A phenylalanine on a beta strand sits in the binding site of this target, an S-protein homolog from Citrus. Around it lie other aromatic rings, an arginine, and a scattering of acidic and polar side chains. Every effect on binding described here comes from a computed assessment of a modelled interface, and neither the structures nor the outcomes have been measured.

Target sequence: MSPLKIFTLLIFLANTAVSVSHGFEVSISNNLGVNTKLTVHCKNNAEDLGSHVLENDGEFKWDFSIGTGTPVNYYCDLASGSIGGQFNLFDENRDVARCGGQTCFWRVLGDGIYLFIKANNDYEKQFHW

Starting binder, 63 residues: MDEFERAFLDPDLSDEELERVFAAAKAAYPGLGPDDPEARRRYNFNYHLYMVRKQELEARRAQ

Predicted starting complex, target first:
């Protein structure tokens, strides 16, 4: 392979190898207790996932692509009765490594919002109500 | 590896068996109980295993 063809191939490979996207998922579980509903509304600049009402132990999950160049974020409005707030429940730069797989698992409890942290094999409170 | 972890990881686990294993794990280590940090940690780990296996079984059905 000539030096010119090698140079042309390296430029082409560099351009085609820059972006490798992966599927990733966020899961939100309502652990507030029996007869306690959770309203979940997640969105970012590109998507609005709509409002979902979760029964006790109910789950809302969605999948999306990461590693596309612009870091992905999602902000979720969570509400149950008189408690609620908006929380950053996915930040690609913060969460991909610490969730440890292809899914971030969130549990919403009465005292806060918990994420499974792979390094600790346990759920850890990330946000207070 | 305790009996619940072993049960969750059974390669032949069905959807119905998954729910039964999780119900048994919750009865043994109820995570919504009082201030018992060890029971809470065991519930949290069992809950995570449940969610991972649920995801795996759902992915198999989508193939």
């Amino acid at each position: 392979m000539s030096p010119l063809k090698i140079f042309t191939l390296l430029i082409f490979l560099a351009n085609t190898a820059v972006s490798v996207s992966h599927g990733f998922e966020v899961s939100i579980s309502n652990n507030l207790g029996v007869n306690t509903k959770l309203t979940v509304h997640c969105k970012n600049n590109a998507e609005d996932l709509g409002s979902h009402v979760l029964e006790n132990d109910g789950e809302f999950k969605w999948d999306f692509s990461i590693g596309t160049g612009t870091p992905v974020n999602y902000y979720c409005d969570l509400a149950s009765g008189s408690i609620g707030g908006q929380f950053n429940l996915f930040d690609e730069n913060r969460d991909v490594a610490r969730c440890g797989g292809q899914t971030c698992f969130w549990r919403v409890l009465g005292d806060g919002i918990y994420l499974f942290i792979k390094a600790n094999n346990d759920y850890e409170k990330q946000f207070h109500w | 590896m305790d009996e619940f972890e072993r049960a969750f990881l059974d390669p032949d686990l069905s959807d119905e068996e998954l729910e039964r294993v999780f119900a048994a794990a919750k009865a043994a280590y109820p995570g919504l109980g009082p201030d018992d940090p060890e029971a809470r940690r065991r519930y949290n780990f069992n809950y995570h295993l449940y969610m991972v296996r649920k995801q795996e079984l759902e992915a198999r059905r989508a193939q």

The minibinder meets the target mainly through its third helix. Binder His48, Met51 and Val52 gather on that phenylalanine, target Phe105, while binder Asn44 and Tyr47 lie against target Arg107. Each mutant is built on the running best, initially this starting design, and compared with it.

Changes: H48P and E58L. Predicted effect on the binder's hold on the target: looser. Binder His48 rests against target Phe105 and Phe116, and binder Glu58 forms a salt bridge with target Lys61 while sitting near the like-charged Glu59. The mutant cannot be placed reliably, so its contacts are unknown. Proline probably disturbs the helix, and leucine cannot form a salt bridge, but their effects are not separable. Both are dropped.

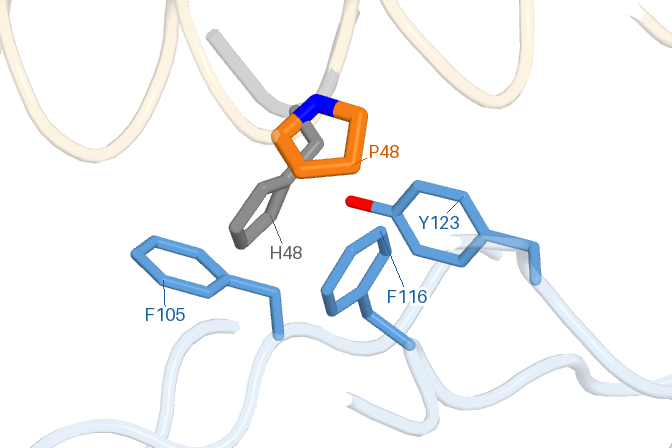
H48P, laid onto the earlier design's pose, near target Phe105, Phe116 and Tyr123, with the old side chain gray, the new one orange and target residues blue. The close-ups each come from a single predicted structure, whose polar contacts are dashed; some don't hold up in repeat predictions, and the text doesn't count them.

From what the model says, N44L with H48V likely diminishes binding. Binder Asn44 hydrogen-bonds to target Arg107 and Asp122 and touches Tyr123. Leucine has no polar group for those bonds, and valine offers the target's phenylalanines no ring. Either loss could matter, though the mutant's position is too uncertain to tell. The starting design stays.

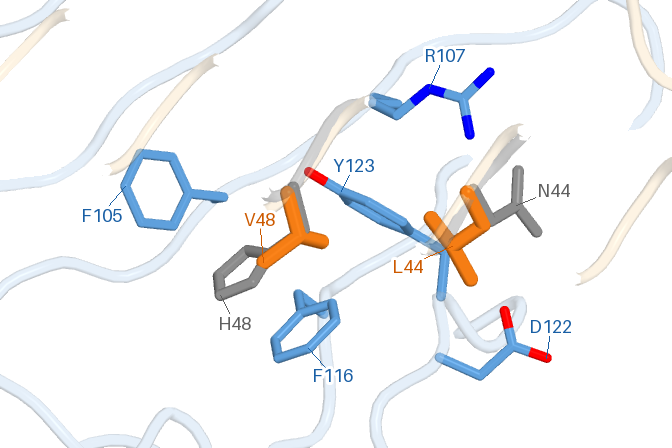
N44L and H48V, laid onto the earlier design's pose, with target Phe105, Arg107, Phe116, Asp122 and Tyr123.

The mutant carrying K26H, Y47L and H48D is predicted to bind less tightly than the running best. Binder Lys26, on the second helix, only grazes target Asp57, whereas binder Tyr47 hydrogen-bonds to target Ser29 and Asn31 and leans on Arg107. No dependable pose emerges. Losing the tyrosine hydroxyl and putting a charge against aromatic rings are both plausible costs. None of the changes is kept.

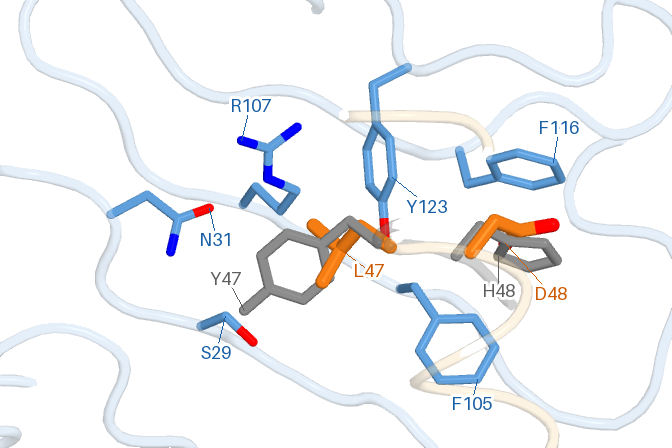
Y47L and H48D, laid onto the earlier design's pose, with target Ser29, Asn31, Phe105, Arg107 and Phe116.

What R41Y with F45Y does to predicted binding, relative to the running best, is improve it. At binder position 41, a salt bridge to target Asp122 gives way to simple contact between the tyrosine and that aspartate. Binder Tyr45 lies against target Asn121, as the phenylalanine did. A hydroxyl may suit this polar edge of the site, but the contacts do not explain the gain or assign it to either change. The pair becomes the running best.

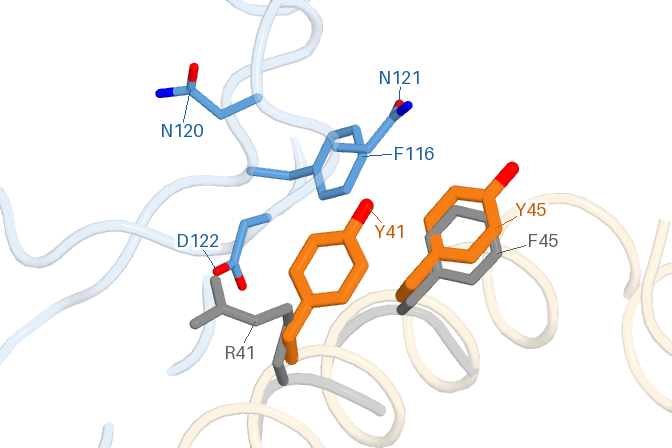
R41Y and F45Y beside target Phe116, Asn120, Asn121 and Asp122.

M51L on the target: probable impairment, and a large one. Binder Met51 lies against target Glu59 and Phe105, and with leucine the model finds no trustworthy arrangement. Both side chains are hydrophobic, so the difficulty is presumably one of shape, with leucine's forked end fitting poorly here. Methionine stays.

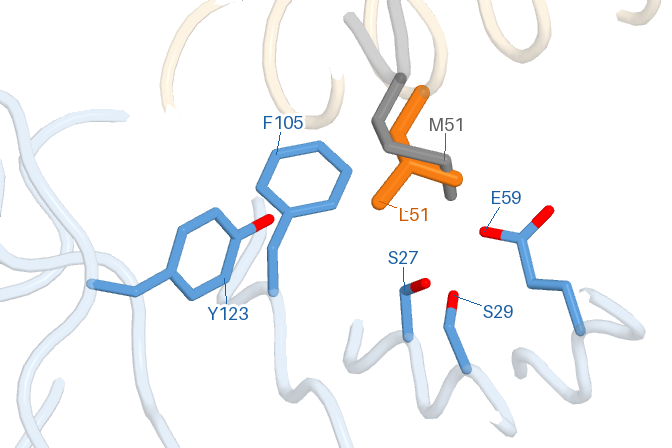
M51L among target Ser27, Ser29, Glu59, Phe105 and Tyr123.

Predicted binding to the target after L32F and H48Y: greatly reduced. Binder Leu32 sits in a loop with no consistent target contact, and binder His48 still faces target Phe105 and Phe116. A larger ring looks chemically reasonable against those phenylalanines, yet the mutant's placement is unresolved and no contacts are available to explain the drop. The running best is unchanged.

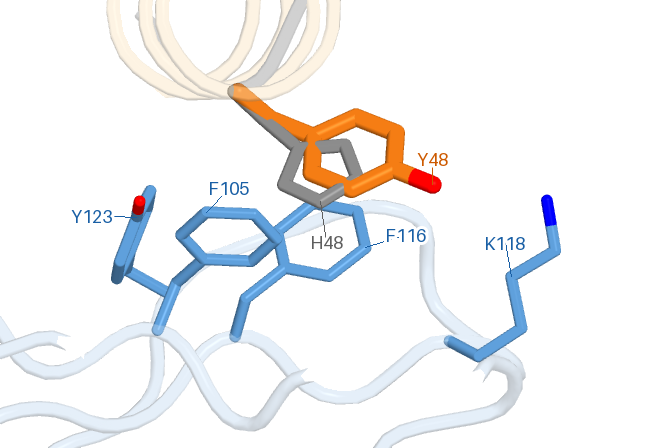
H48Y, laid onto the earlier design's pose, with target Phe105, Phe116, Lys118 and Tyr123.

Changes: L32F and M51L. Predicted effect on the binder's hold on the target: much looser. Again the pose is uncertain. M51L alone gives a similar result, so disturbing the contact with target Glu59 and Phe105 could account for it, and the loop phenylalanine provides no evident rescue. The mutant is set aside.

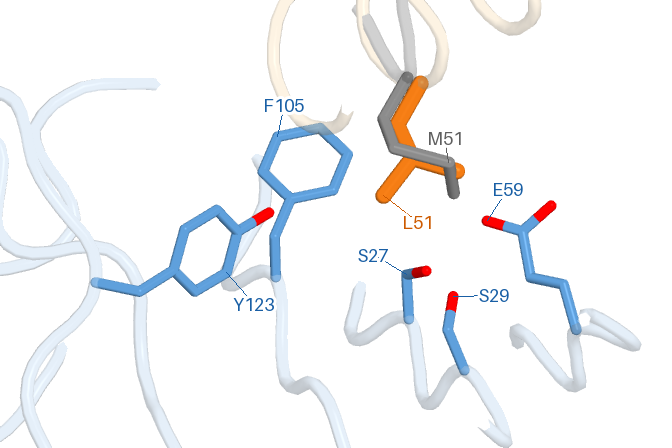
M51L with target Glu59 and Phe105 and the nearby Ser27, Ser29 and Tyr123.

From what the model says, combining L32F, Y41R and H48Y likely enhances binding. Binder Tyr48 takes over the histidine's contacts with target Phe105 and Phe116, and binder Tyr45 now reaches Phe116 too, forming an aromatic cluster. The restored binder Arg41 touches target Asp122, while binder Phe32 has no regular partner.

This mutant differs from the earlier L32F and H48Y pair only at position 41, so arginine in place of tyrosine makes the difference in this background. Its positive charge may suit the neighboring aspartate, although no salt bridge appears here. All three changes carry forward, alongside Tyr45.

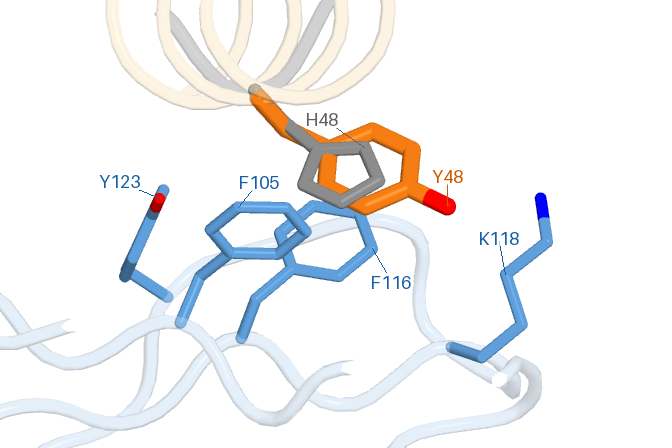
H48Y facing target Phe105, Phe116, Lys118 and Tyr123.

The Y47L mutant is expected to bind far less tightly than the running best. Leucine keeps the tyrosine's contacts with target Arg107 and Tyr123 but loses target Asn31 altogether, hydrogen bond included. Elsewhere, binder Tyr48 gains contact with target Lys118, and binder Lys54 and Glu58 lose their respective salt bridge and like-charge contact with target Glu59. The inference is that position 47 needs the reach and polar tip of tyrosine, which is retained.

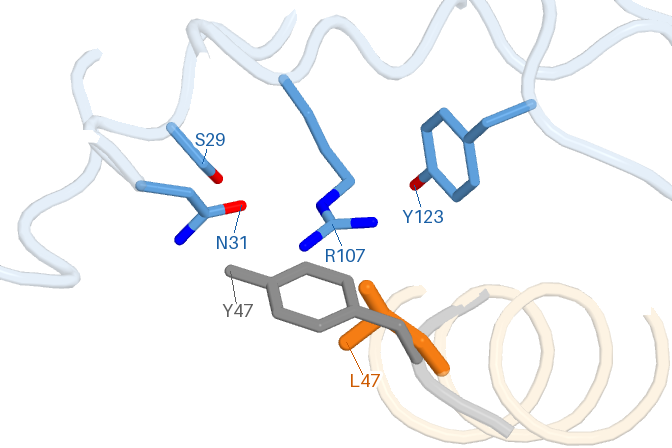
Y47L with target Ser29, Asn31, Arg107 and Tyr123.

What M51L does to computed binding, relative to the present running best, is reduce it sharply. Methionine's contacts with target Glu59 and Phe105 again give way to a complex that cannot be modelled with confidence. Leucine thus appears a poor fit whether histidine or tyrosine occupies binder position 48, and it is not adopted.

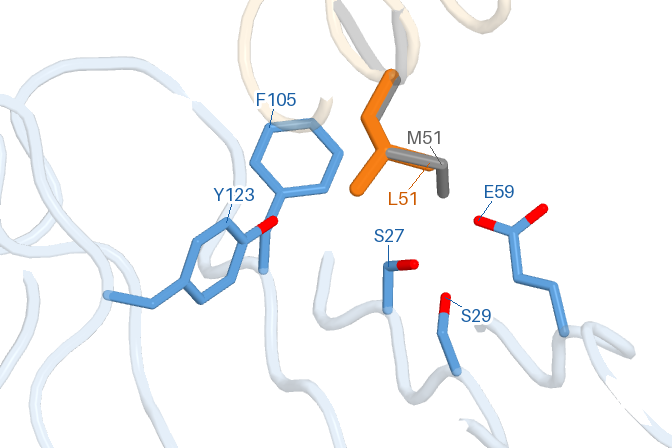
M51L, laid onto the earlier design's pose, near target Ser27, Ser29, Glu59 and Phe105.

E38A on the target: probable improvement, and a large one. Neither glutamate nor alanine at this position in the binder's third helix makes lasting contact with the target, so contacts do not explain the result. Alanine may steady the helix, or removing a negative charge may ease the approach to a site with several acidic residues. The change joins the running best.

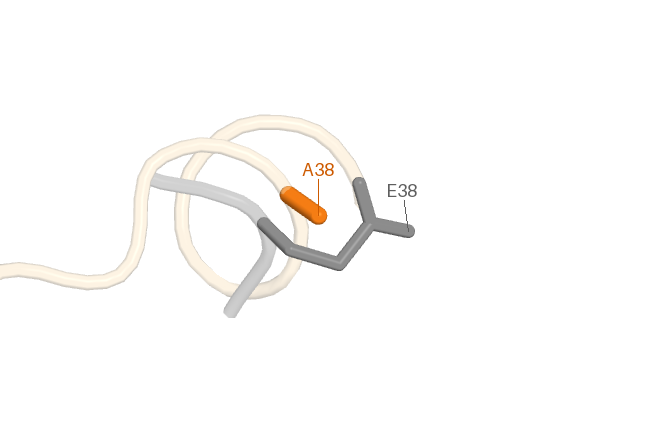
E38A, with no target residue close enough to be drawn.

Predicted binding to the target after A25F and R42A: improved, tentatively. Binder position 25 is on the second helix and 42 on the third, and neither holds a target contact before or after. Other binder residues do respond. Phe22 settles against target Asp57, Lys26 forms a salt bridge with it, and Phe32 meets target Asn31, while Tyr47 leaves target Tyr123. The changes may shift the second helix and loop toward the target, though neither can be credited alone. Both are kept.

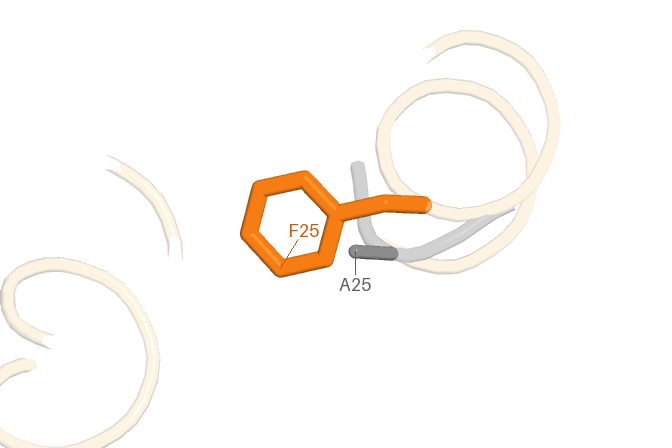
A25F, with the old binder laid onto the new pose and no target residue close enough to be drawn.

Changes: K26D and M51I. Predicted effect on the binder's hold on the target: neither tighter nor looser. Binder Asp26 replaces the salt bridge to target Asp57 with a like-charge pairing. Binder Ile51 preserves contact with target Glu59 and Phe105, which suggests that leucine's trouble is its particular shape and not branching in general.

Binder Tyr47 gains a hydrogen bond to target Ser29, and binder Phe32 reaches target Asn56. Meanwhile, binder Phe22 leaves target Asp57, and the links from binder Lys54 to target Glu59 and from binder Gln55 to target Glu25 disappear. Gains and losses may cancel, and the running best stands.

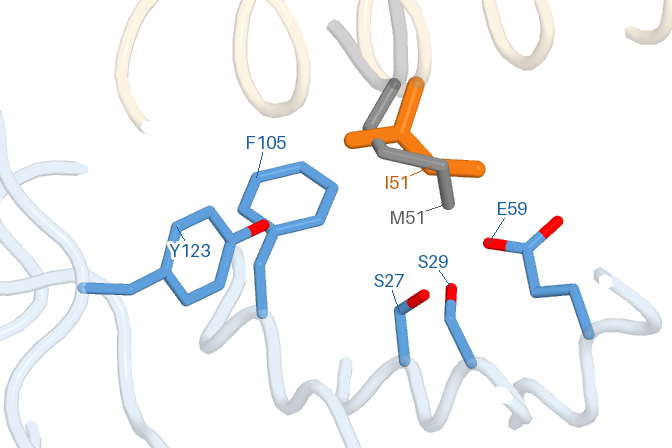
M51I among target Ser27, Ser29, Glu59, Phe105 and Tyr123.

From what the model says, F32D, Y43L and K54V together likely diminish binding. Binder Phe32 lies against target Asn31, Gly33 and Asp57, with a backbone hydrogen bond to Arg107, whereas aspartate merely brushes target Gly110. Binder Leu43 gives up a faint contact with target Arg107, and binder Val54 cannot form the salt bridge to target Glu59. Binder Tyr47 regains target Tyr123, but it and binder Phe22 and Lys26 all lose interactions with target Asp57. With losses so widespread, no single change can be blamed, and none is kept.

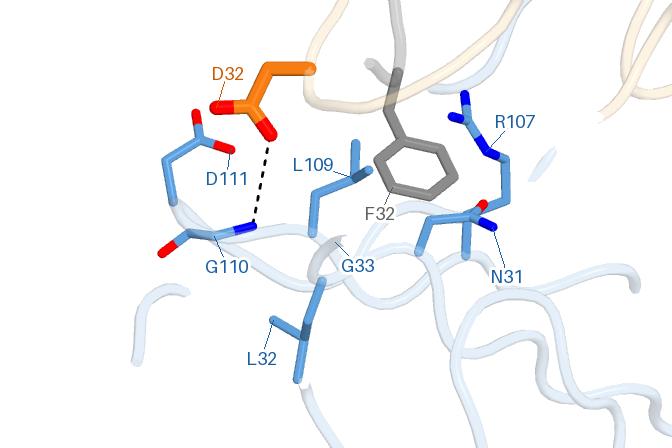
F32D near target Asn31, Gly33, Arg107, Leu109 and Gly110.

The mutant with K26D and R41N is predicted to bind much less tightly than the running best. Binder Arg41 by now forms a salt bridge with target Asp122 and a hydrogen bond to the backbone of Asn120. The shorter, neutral asparagine only just reaches that aspartate. Binder Asp26 loses target Asp57, as do binder Phe22 and the hydrogen bond from binder Tyr47, which returns to target Tyr123. The bridge from binder Lys54 to target Glu59 also goes. Since K26D is tolerated alongside M51I, suspicion falls on R41N, though it is not tested alone. Both changes are discarded.

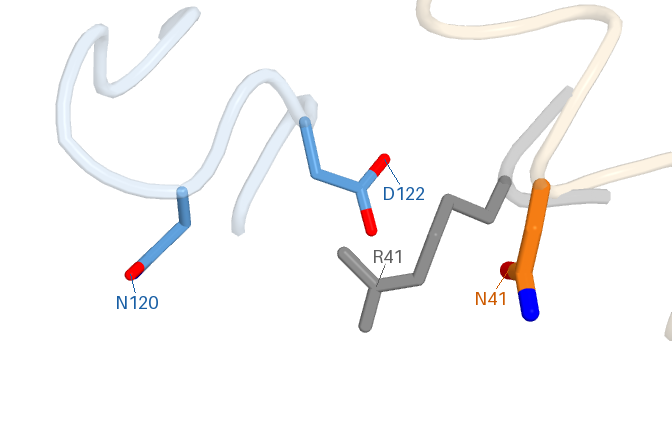
R41N beside target Asn120 and Asp122.

What F32A with Y45M does to predicted binding, relative to the running best, is essentially nothing. Binder Ala32 loses the ring's contacts but keeps the backbone hydrogen bond to target Arg107 and touches Leu109. Binder Met45 retains target Asn121 and loses Phe116. Binder Lys26 and Tyr48 add contact with target Asp57 and Tyr123, respectively, perhaps compensating. Neither ring appears indispensable, but the running best stays as it is.

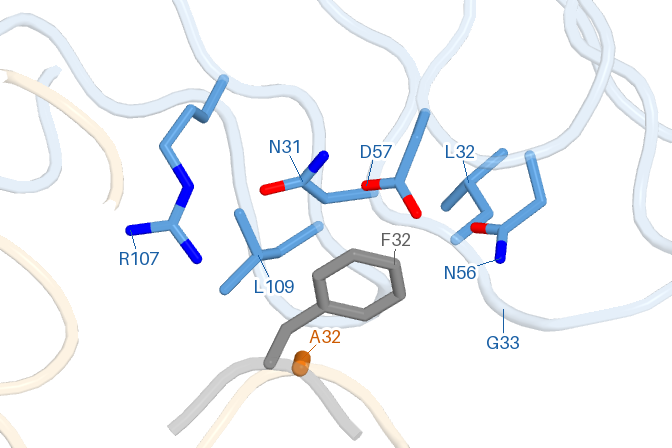
F32A with target Asn31, Gly33, Asp57, Arg107 and Leu109.

The best design overall carries A25F, L32F, E38A, R42A, F45Y and H48Y, with Arg41 restored. It is predicted to bind far better than the start, and its interface is modelled with confidence.

Final binder: MDEFERAFLDPDLSDEELERVFAAFKAAYPGFGPDDPAARRAYNYNYYLYMVRKQELEARRAQ

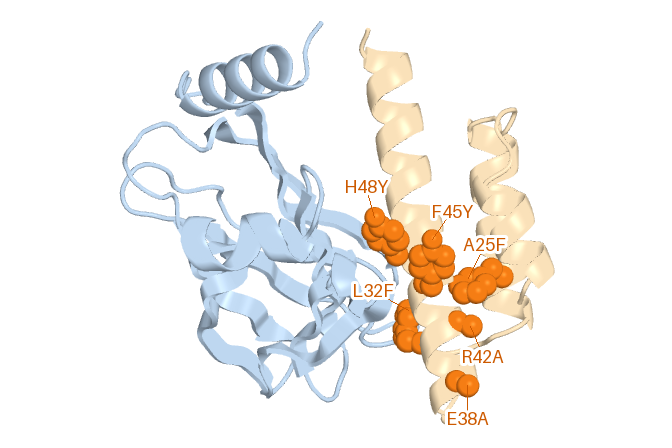
The whole final complex, with the target pale blue, the binder pale orange and the side chains that differ from the start as orange spheres.

The predictions favor a binder helix that covers target Phe105 and Phe116 with a ring at position 48 and hydrophobic side chains at 51 and 52. Methionine suits 51, and isoleucine is tolerated in the one combination tried. Beside this core, they favor tyrosine at binder 47, hydrogen-bonding to target Asn31 and Asp57, and arginine at binder 41, reaching target Asp122 and Asn120. The best design also keeps polar partners matched: binder Asn44 with target Arg107 and Asp122, binder Gln55 with target Glu25 and Thr103, and binder Lys26, Lys54 and Glu58 with target Asp57, Glu59 and Lys61, respectively. Binder positions 32 and 45 appear more forgiving, and alanine is favored over glutamate at 38 despite making no contact.

The clearest things to avoid, by these predictions, are leucine at binder 47 or 51 and tyrosine at 41 when Phe32 and Tyr48 are present. Proline, valine or aspartate at 48, leucine at 44, aspartate at 32 and asparagine at 41 are also suspect, though each is seen only alongside other changes.